# Replacements in a minibinder against the REM-1 domain of protein kinase C-like 2

The target is the REM-1 domain of protein kinase C-like 2 from Schizosaccharomyces pombe.

Target sequence: NYDTPLTISKISFLLQQLEFKLSVEEQYRKGIEKMAKLYEREHDRRSIAEAEKKYVESAQKITLLKQALKRYHDLHIE

Starting binder sequence: MTEREDLQLRLKAALTAQANFTDLLNFVLGSDSSESYRKDAIRAVNKKLDALGKIIQRLRARLAALD

Here is the predicted structure of the unmutated complex.
Amino acid sequence: NYDTPLTISKISFLLQQLEFKLSVEEQYRKGIEKMAKLYEREHDRRSIAEAEKKYVESAQKITLLKQALKRYHDLHIE
Amino acid sequence: MTEREDLQLRLKAALTAQANFTDLLNFVLGSDSSESYRKDAIRAVNKKLDALGKIIQRLRARLAALD
């Protein structure tokens, strides 16, 4: 007896979108890390600081996306 | 480490980062994602590719100047 405010197809669509966004953010973070290594070798402190800020921002987005994925995954499995 | 070796290591690292963002751009371009998120992702990735292109051009010029 499945009685939720979200349909199975709507939950599956939301999971697909969240998984896509997570994949994008993870690869973006990997790229930022590679750029930070470039800036470290250049001794460009301003660019290093900006890359570190972007890395932290991306890590926060990844955490939130993983939390959202877990919540919707738990609903889908019920 | 020689100046040439140092510049070659920097160029390799820049090309590696460029490959990462190029792969990501292609992934996003091929997606059926929401238009707003997709548009923002494309803009962010292109901004990084533009910056890397300038870095790579400068590194190649510096390497050529050593010959």

Every structure and outcome here is a computed prediction, with no laboratory measurement behind it.

## A13E

A13, on the binder's first helix, only grazes target L38. For the A13E mutant, the predicted affinity improves. The longer, negatively charged glutamate lies against target R41 and forms a salt bridge with it, which probably explains the gain. This mutant becomes the parent sequence, on which further replacements are made.

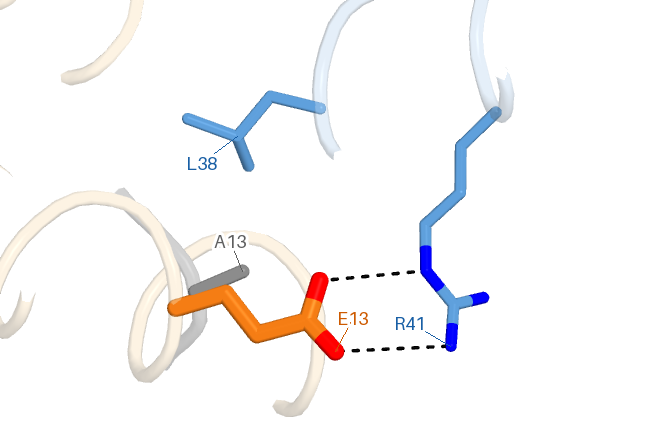
A13E beside target L38 and R41, with the old side chain gray, the new one orange and target residues blue. Throughout, dashed lines are the polar contacts of just the one model drawn; the text follows the consensus of the predictions, so the two can differ.

## F27K/S33E

Binder F27, on helix 1, rests against target F20, S23 and V24, while binder S33, in the loop, touches target F20. F27K/S33E slightly strengthens predicted binding and is carried forward. The lysine hydrogen-bonds to target Q27, as binder N20 and D23 now do, and the glutamate spreads across target Q17, F20 and K21. These contacts may offset the lost aromatic packing, but neither replacement can be credited alone.

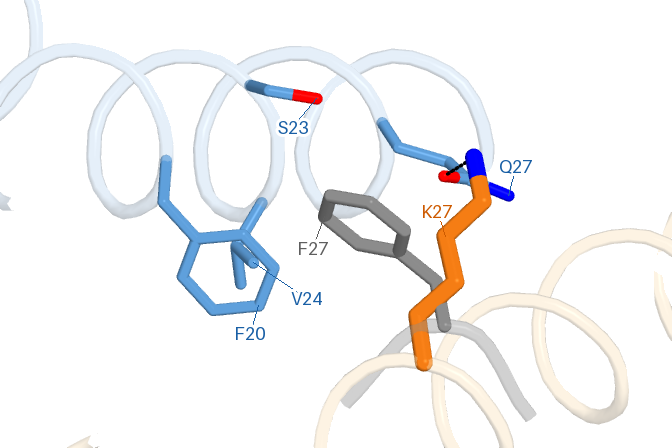
F27K with target F20, S23, V24 and Q27.

## R10D/A44Y

Binder R10, on helix 1, lies against target R41 and pairs with target E42. Binder A44, on helix 2, contacts target Y28. The predicted change in binding for R10D/A44Y is negligible, so the parent sequence stays. The aspartate pairs with target R41, perhaps just trading one salt bridge for another, while the tyrosine only skims target Y28.

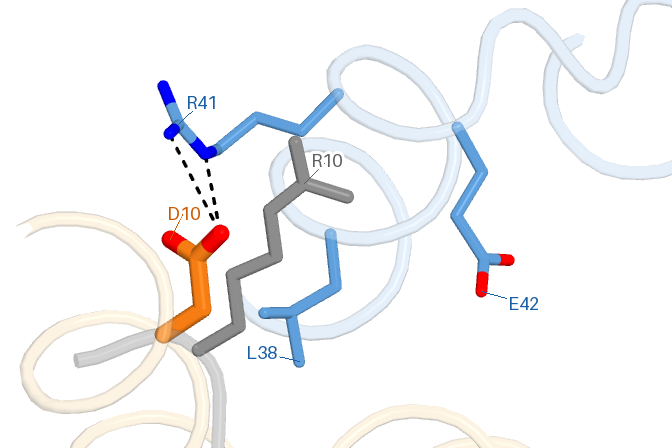
R10D with target L38, R41 and E42.

## L24A/S36D/A44E/R62K

Binder L24, on helix 1, nestles among target V24, Q27 and Y28. On binder helix 2, S36 has no lasting partner, A44 touches target Y28 and R62 pairs with target E42. Together, these replacements tend to worsen predicted binding, and they are dropped.

The new glutamate bonds with target Y28 and K54, but the alanine hardly reaches its neighbors, and neither the aspartate nor the lysine holds a contact. Target E42 loses its salt bridges to both binder positions 10 and 62. The losses may add up, though no single cause is isolated.

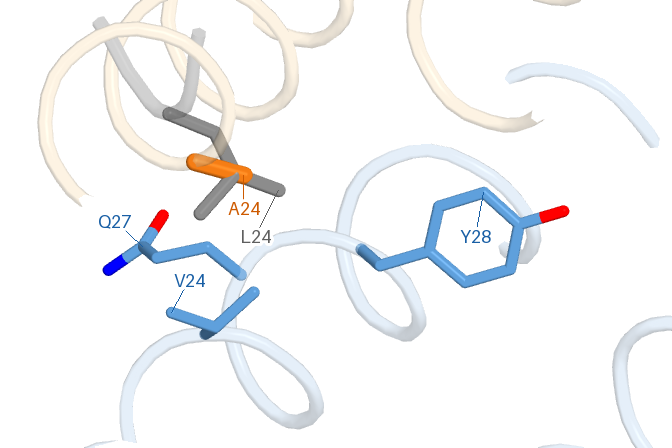
L24A with target V24, Q27 and Y28.

## A51L

Binder A51, on helix 2, sits just within reach of target M35 and Y39. For the A51L mutant, the computed affinity declines, and alanine stays. The leucine does settle against target M35, so the contacts do not explain the decline. Added hydrophobic contact need not make a better design.

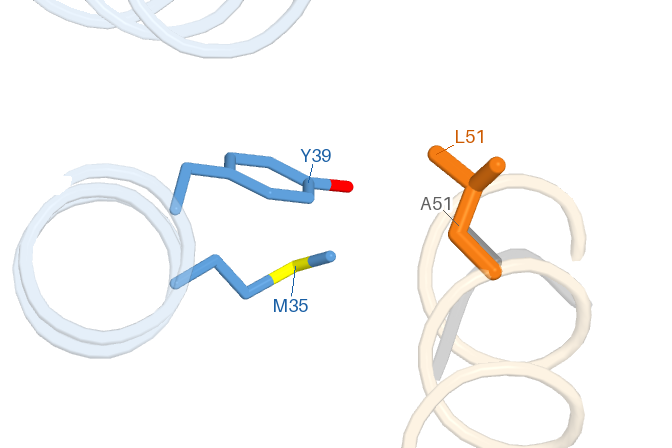
A51L with target M35 and Y39.

## R10S/E13Y/F21H/A51M

In the parent sequence, R10 engages target R41 and E42, while E13 now only brushes target L38. Binder F21, on helix 1, covers target Y28, G31 and M35, and binder A51 grazes target M35 and Y39. R10S/E13Y/F21H/A51M greatly weakens predicted binding and is discarded. The binder cannot be placed reliably, so its new contacts are unknown. Putting a polar histidine against a largely nonpolar patch is one plausible contributor.

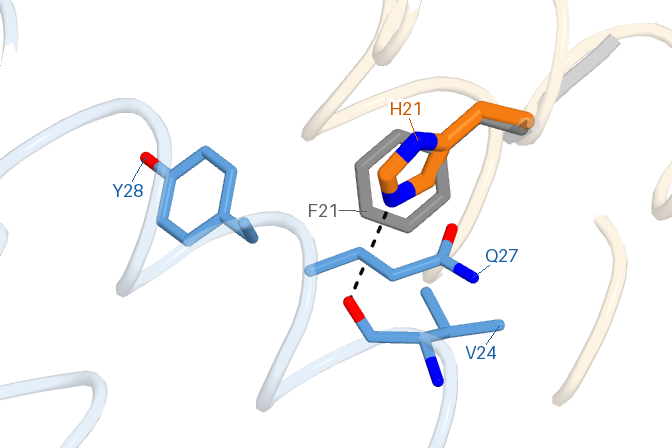
F21H near target V24, Q27 and Y28, with the old binder laid onto the new pose.

## E13T/T16G/L24A/K48Q

On binder helix 1, E13 brushes target L38, T16 touches target K34, and L24 meets target V24, Q27 and Y28. On helix 2, K48 lies along target Y28, I32 and M35. The predicted change for E13T/T16G/L24A/K48Q is an increase in binding, making this the new parent sequence.

The threonine contacts target K34 and L38, the glutamine keeps target Y28 and I32, and the glycine and alanine make only glancing contact. Binder N20 gives up its backbone-mediated bonds with target Q27 but gains a hydrogen bond to target K34 and contact with K30 and G31. Smaller side chains may let the helices settle together differently. L24A also appeared in a rejected mutant, a reminder that a group's outcome cannot be assigned to each member.

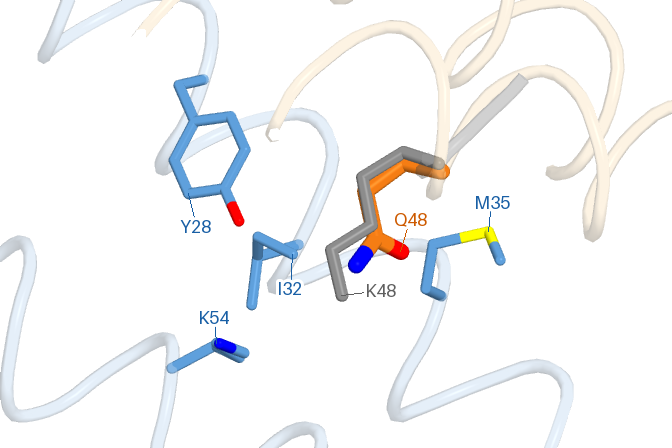
K48Q with target Y28, I32, M35 and K54.

## A14M

Binder A14, on helix 1, touches target L38. Consider A14M, which tends to leave predicted binding alone and is not kept. Methionine reaches target K34, M35 and L38, but binder T13 loses its own contact with that leucine, so gains and losses may cancel.

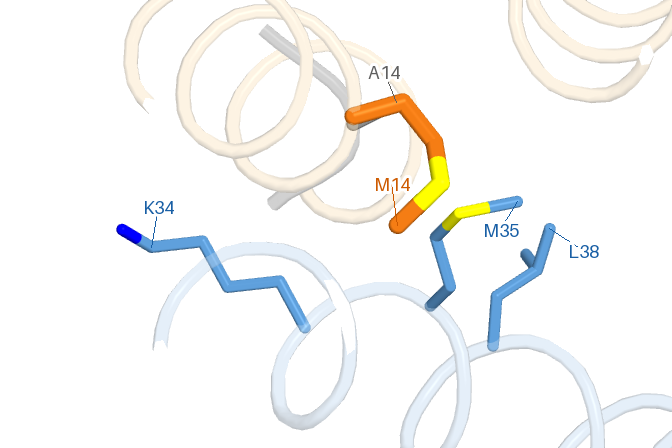
A14M with target K34, M35 and L38.

## R10Q/D23T

Binder R10 pairs with target E42 but also sits near the like charge of target R41. Binder D23, further along helix 1, touches target Q27. For the R10Q/D23T mutant, the modelled affinity holds steady, and the parent sequence is retained. The glutamine still contacts target R41, and the threonine target Q27. Relief from repulsion may balance the loss of both salt bridges to target E42.

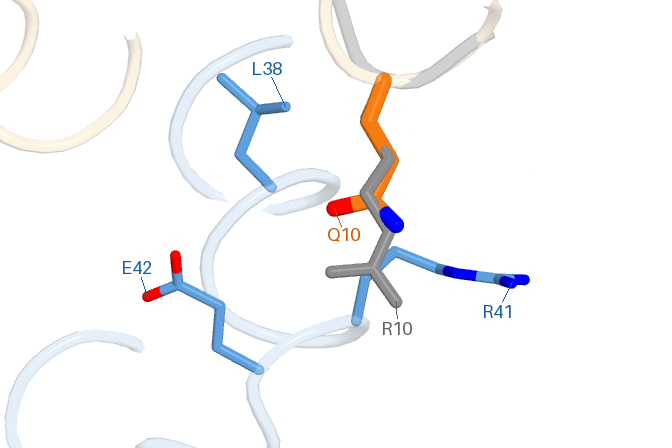
R10Q with target L38, R41 and E42.

## F21L

Binder F21 now spans target Y28, G31, I32 and M35. F21L leaves predicted binding essentially unchanged, and phenylalanine stays. Leucine keeps only target Y28 and G31, which suggests that a smaller hydrophobic side chain covers the essential part of this patch.

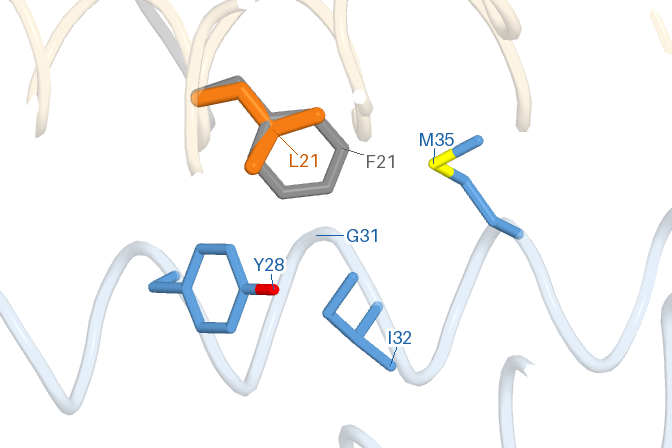
F21L with target Y28, G31, I32 and M35.

## T13E/A24L/Y37Q/L52F

Binder T13 contacts target K34 and L38, and binder A24 skims target V24, Q27 and Y28. On binder helix 2, Y37 leans on target K21 and L52 on target M35. The computed change for T13E/A24L/Y37Q/L52F is a large decrease in binding, and the mutant is set aside.

The glutamate pairs with target R41, while binder D6 loses its bridge to that arginine. The leucine regains its earlier packing, the glutamine scarcely reaches target K21, and the phenylalanine meets target M35 and L38. Earlier parent sequences carried E13 and L24, so suspicion leans toward Y37Q, L52F or the lost bridge.

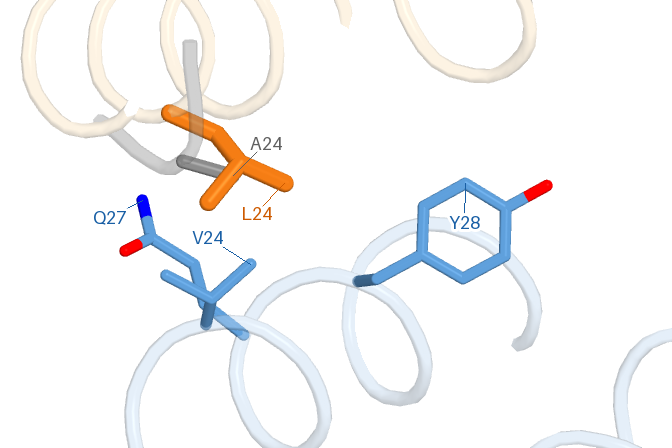
A24L with target V24, Q27 and Y28.

## A14L/Q48K/R62L/D67N

In the binder, A14 touches target L38, Q48 lies on target Y28 and I32, R62 pairs with target E42, and the terminal D67 has no stable partner. This combination tends to worsen predicted binding sharply and is rejected.

Binder L14 and K48 keep their positions' contacts, and the lysine adds a salt bridge to target E50. Binder L62 and N67 make no lasting contact. The bridge from position 62 is gone, but it also vanished without penalty in R10Q/D23T, so the contacts do not readily explain so large a drop.

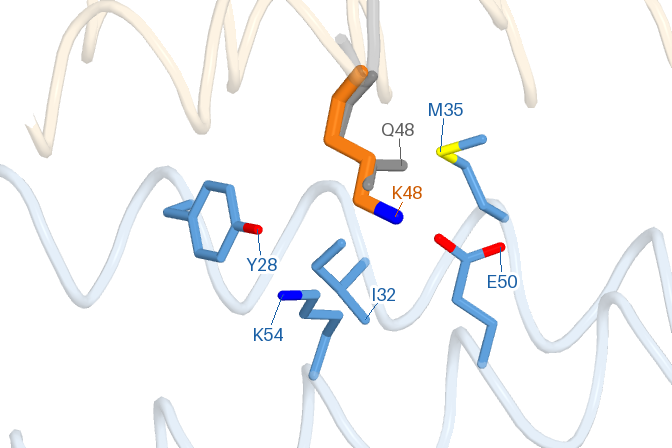
Q48K with target Y28, I32, M35, E50 and K54.

## K27Y

In the parent sequence, K27 now rests on target F20 and V24. For the K27Y mutant, the expected affinity holds steady, so lysine remains. Tyrosine keeps both contacts and adds target S23 and Q27. Either a ring or the hydrocarbon stem of lysine seems adequate for this surface.

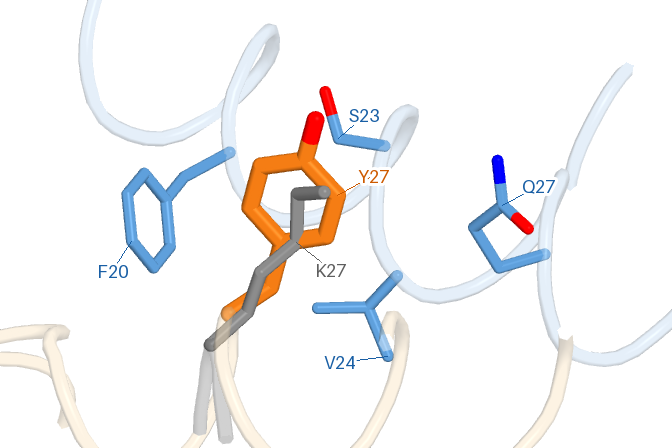
K27Y with target F20, S23, V24 and Q27.

## D6W

Binder D6, near the start of helix 1, forms a salt bridge with target R41. D6W greatly weakens predicted binding and is not adopted. Tryptophan lies against the arginine but cannot complement its charge. Because this replacement comes alone, it points directly to position 6, probably through the lost charge pair, though the added bulk may also matter.

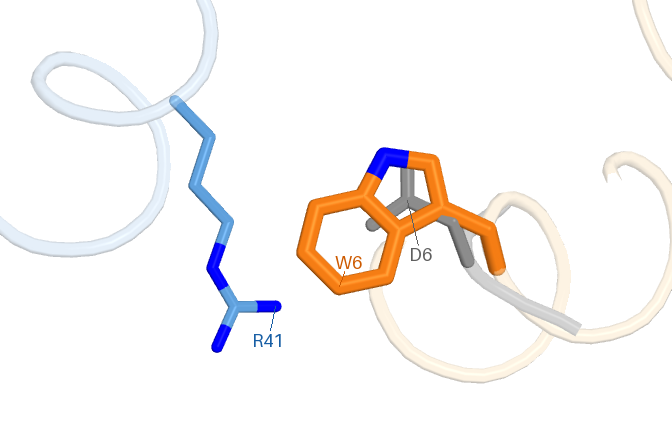
D6W with target R41.

## R10Q/A51K

Binder R10 sits by target R41 and pairs with target E42, while binder A51 lightly touches target M35 and Y39. The modelled change in binding for R10Q/A51K is close to none, and the parent sequence stands. The glutamine contacts target L38 and R41, and the lysine forms a salt bridge with target E50. That new pair may compensate for those lost at target E42, although R10Q/D23T tolerated the same losses without it.

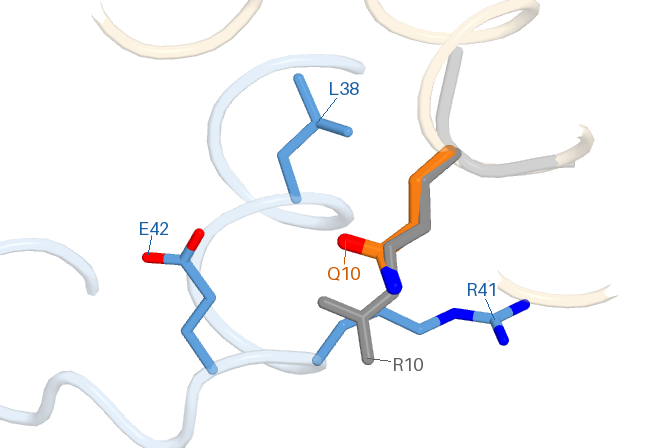
R10Q with target L38, R41 and E42.

## A17Y/A24Y/Y37E/L52Y

On binder helix 1, A17 touches target K34 and A24 grazes target V24, Q27 and Y28. On helix 2, Y37 meets target K21 and L52 meets target M35. Taken together, these replacements are predicted to worsen binding severely, and none is kept. No dependable bound arrangement emerges. Three new tyrosines, two in place of alanines, may crowd the contact face, though losing the ring at position 37 could also contribute.

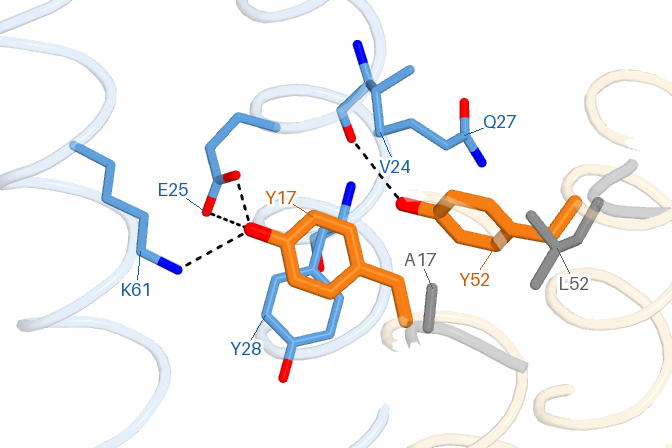
A17Y and L52Y with target V24, E25, Q27, Y28 and K61, with the old binder laid onto the new pose.

## The final design and what the target favors

The best design comes from the E13T/T16G/L24A/K48Q mutant. It differs from the start by A13T/T16G/L24A/F27K/S33E/K48Q and is predicted to bind far better.

Final binder sequence: MTEREDLQLRLKTALGAQANFTDALNKVLGSDESESYRKDAIRAVNKQLDALGKIIQRLRARLAALD

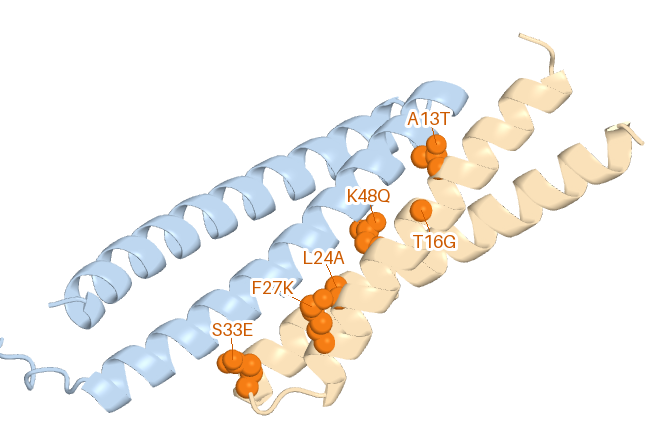
The final complex, with the target pale blue, the binder pale orange and side chains that differ from the start as orange spheres.

The predictions favor a hydrophobic center with polar and charged contacts around it. Binder position 21 suits phenylalanine or leucine against target Y28 and G31, supported by binder Q48 on target Y28 and I32 and binder L52 on target M35. Alongside, binder N20 hydrogen-bonds to target Q27 and K34.

The clearest charge preference is for aspartate at binder position 6, opposite target R41. The bridges from binder R10 and R62 to target E42 look more dispensable, although both mutants replacing R62 fare worse. At the other end, binder position 27 accepts lysine or an aromatic ring over target F20 and V24, and binder Y37 rests on target K21.

Small side chains at binder positions 13, 16 and 24 are favored as a group with Q48. The predictions argue against tryptophan at binder position 6, leucine at 51, and combinations that remove binder Y37 while enlarging positions 24 and 52.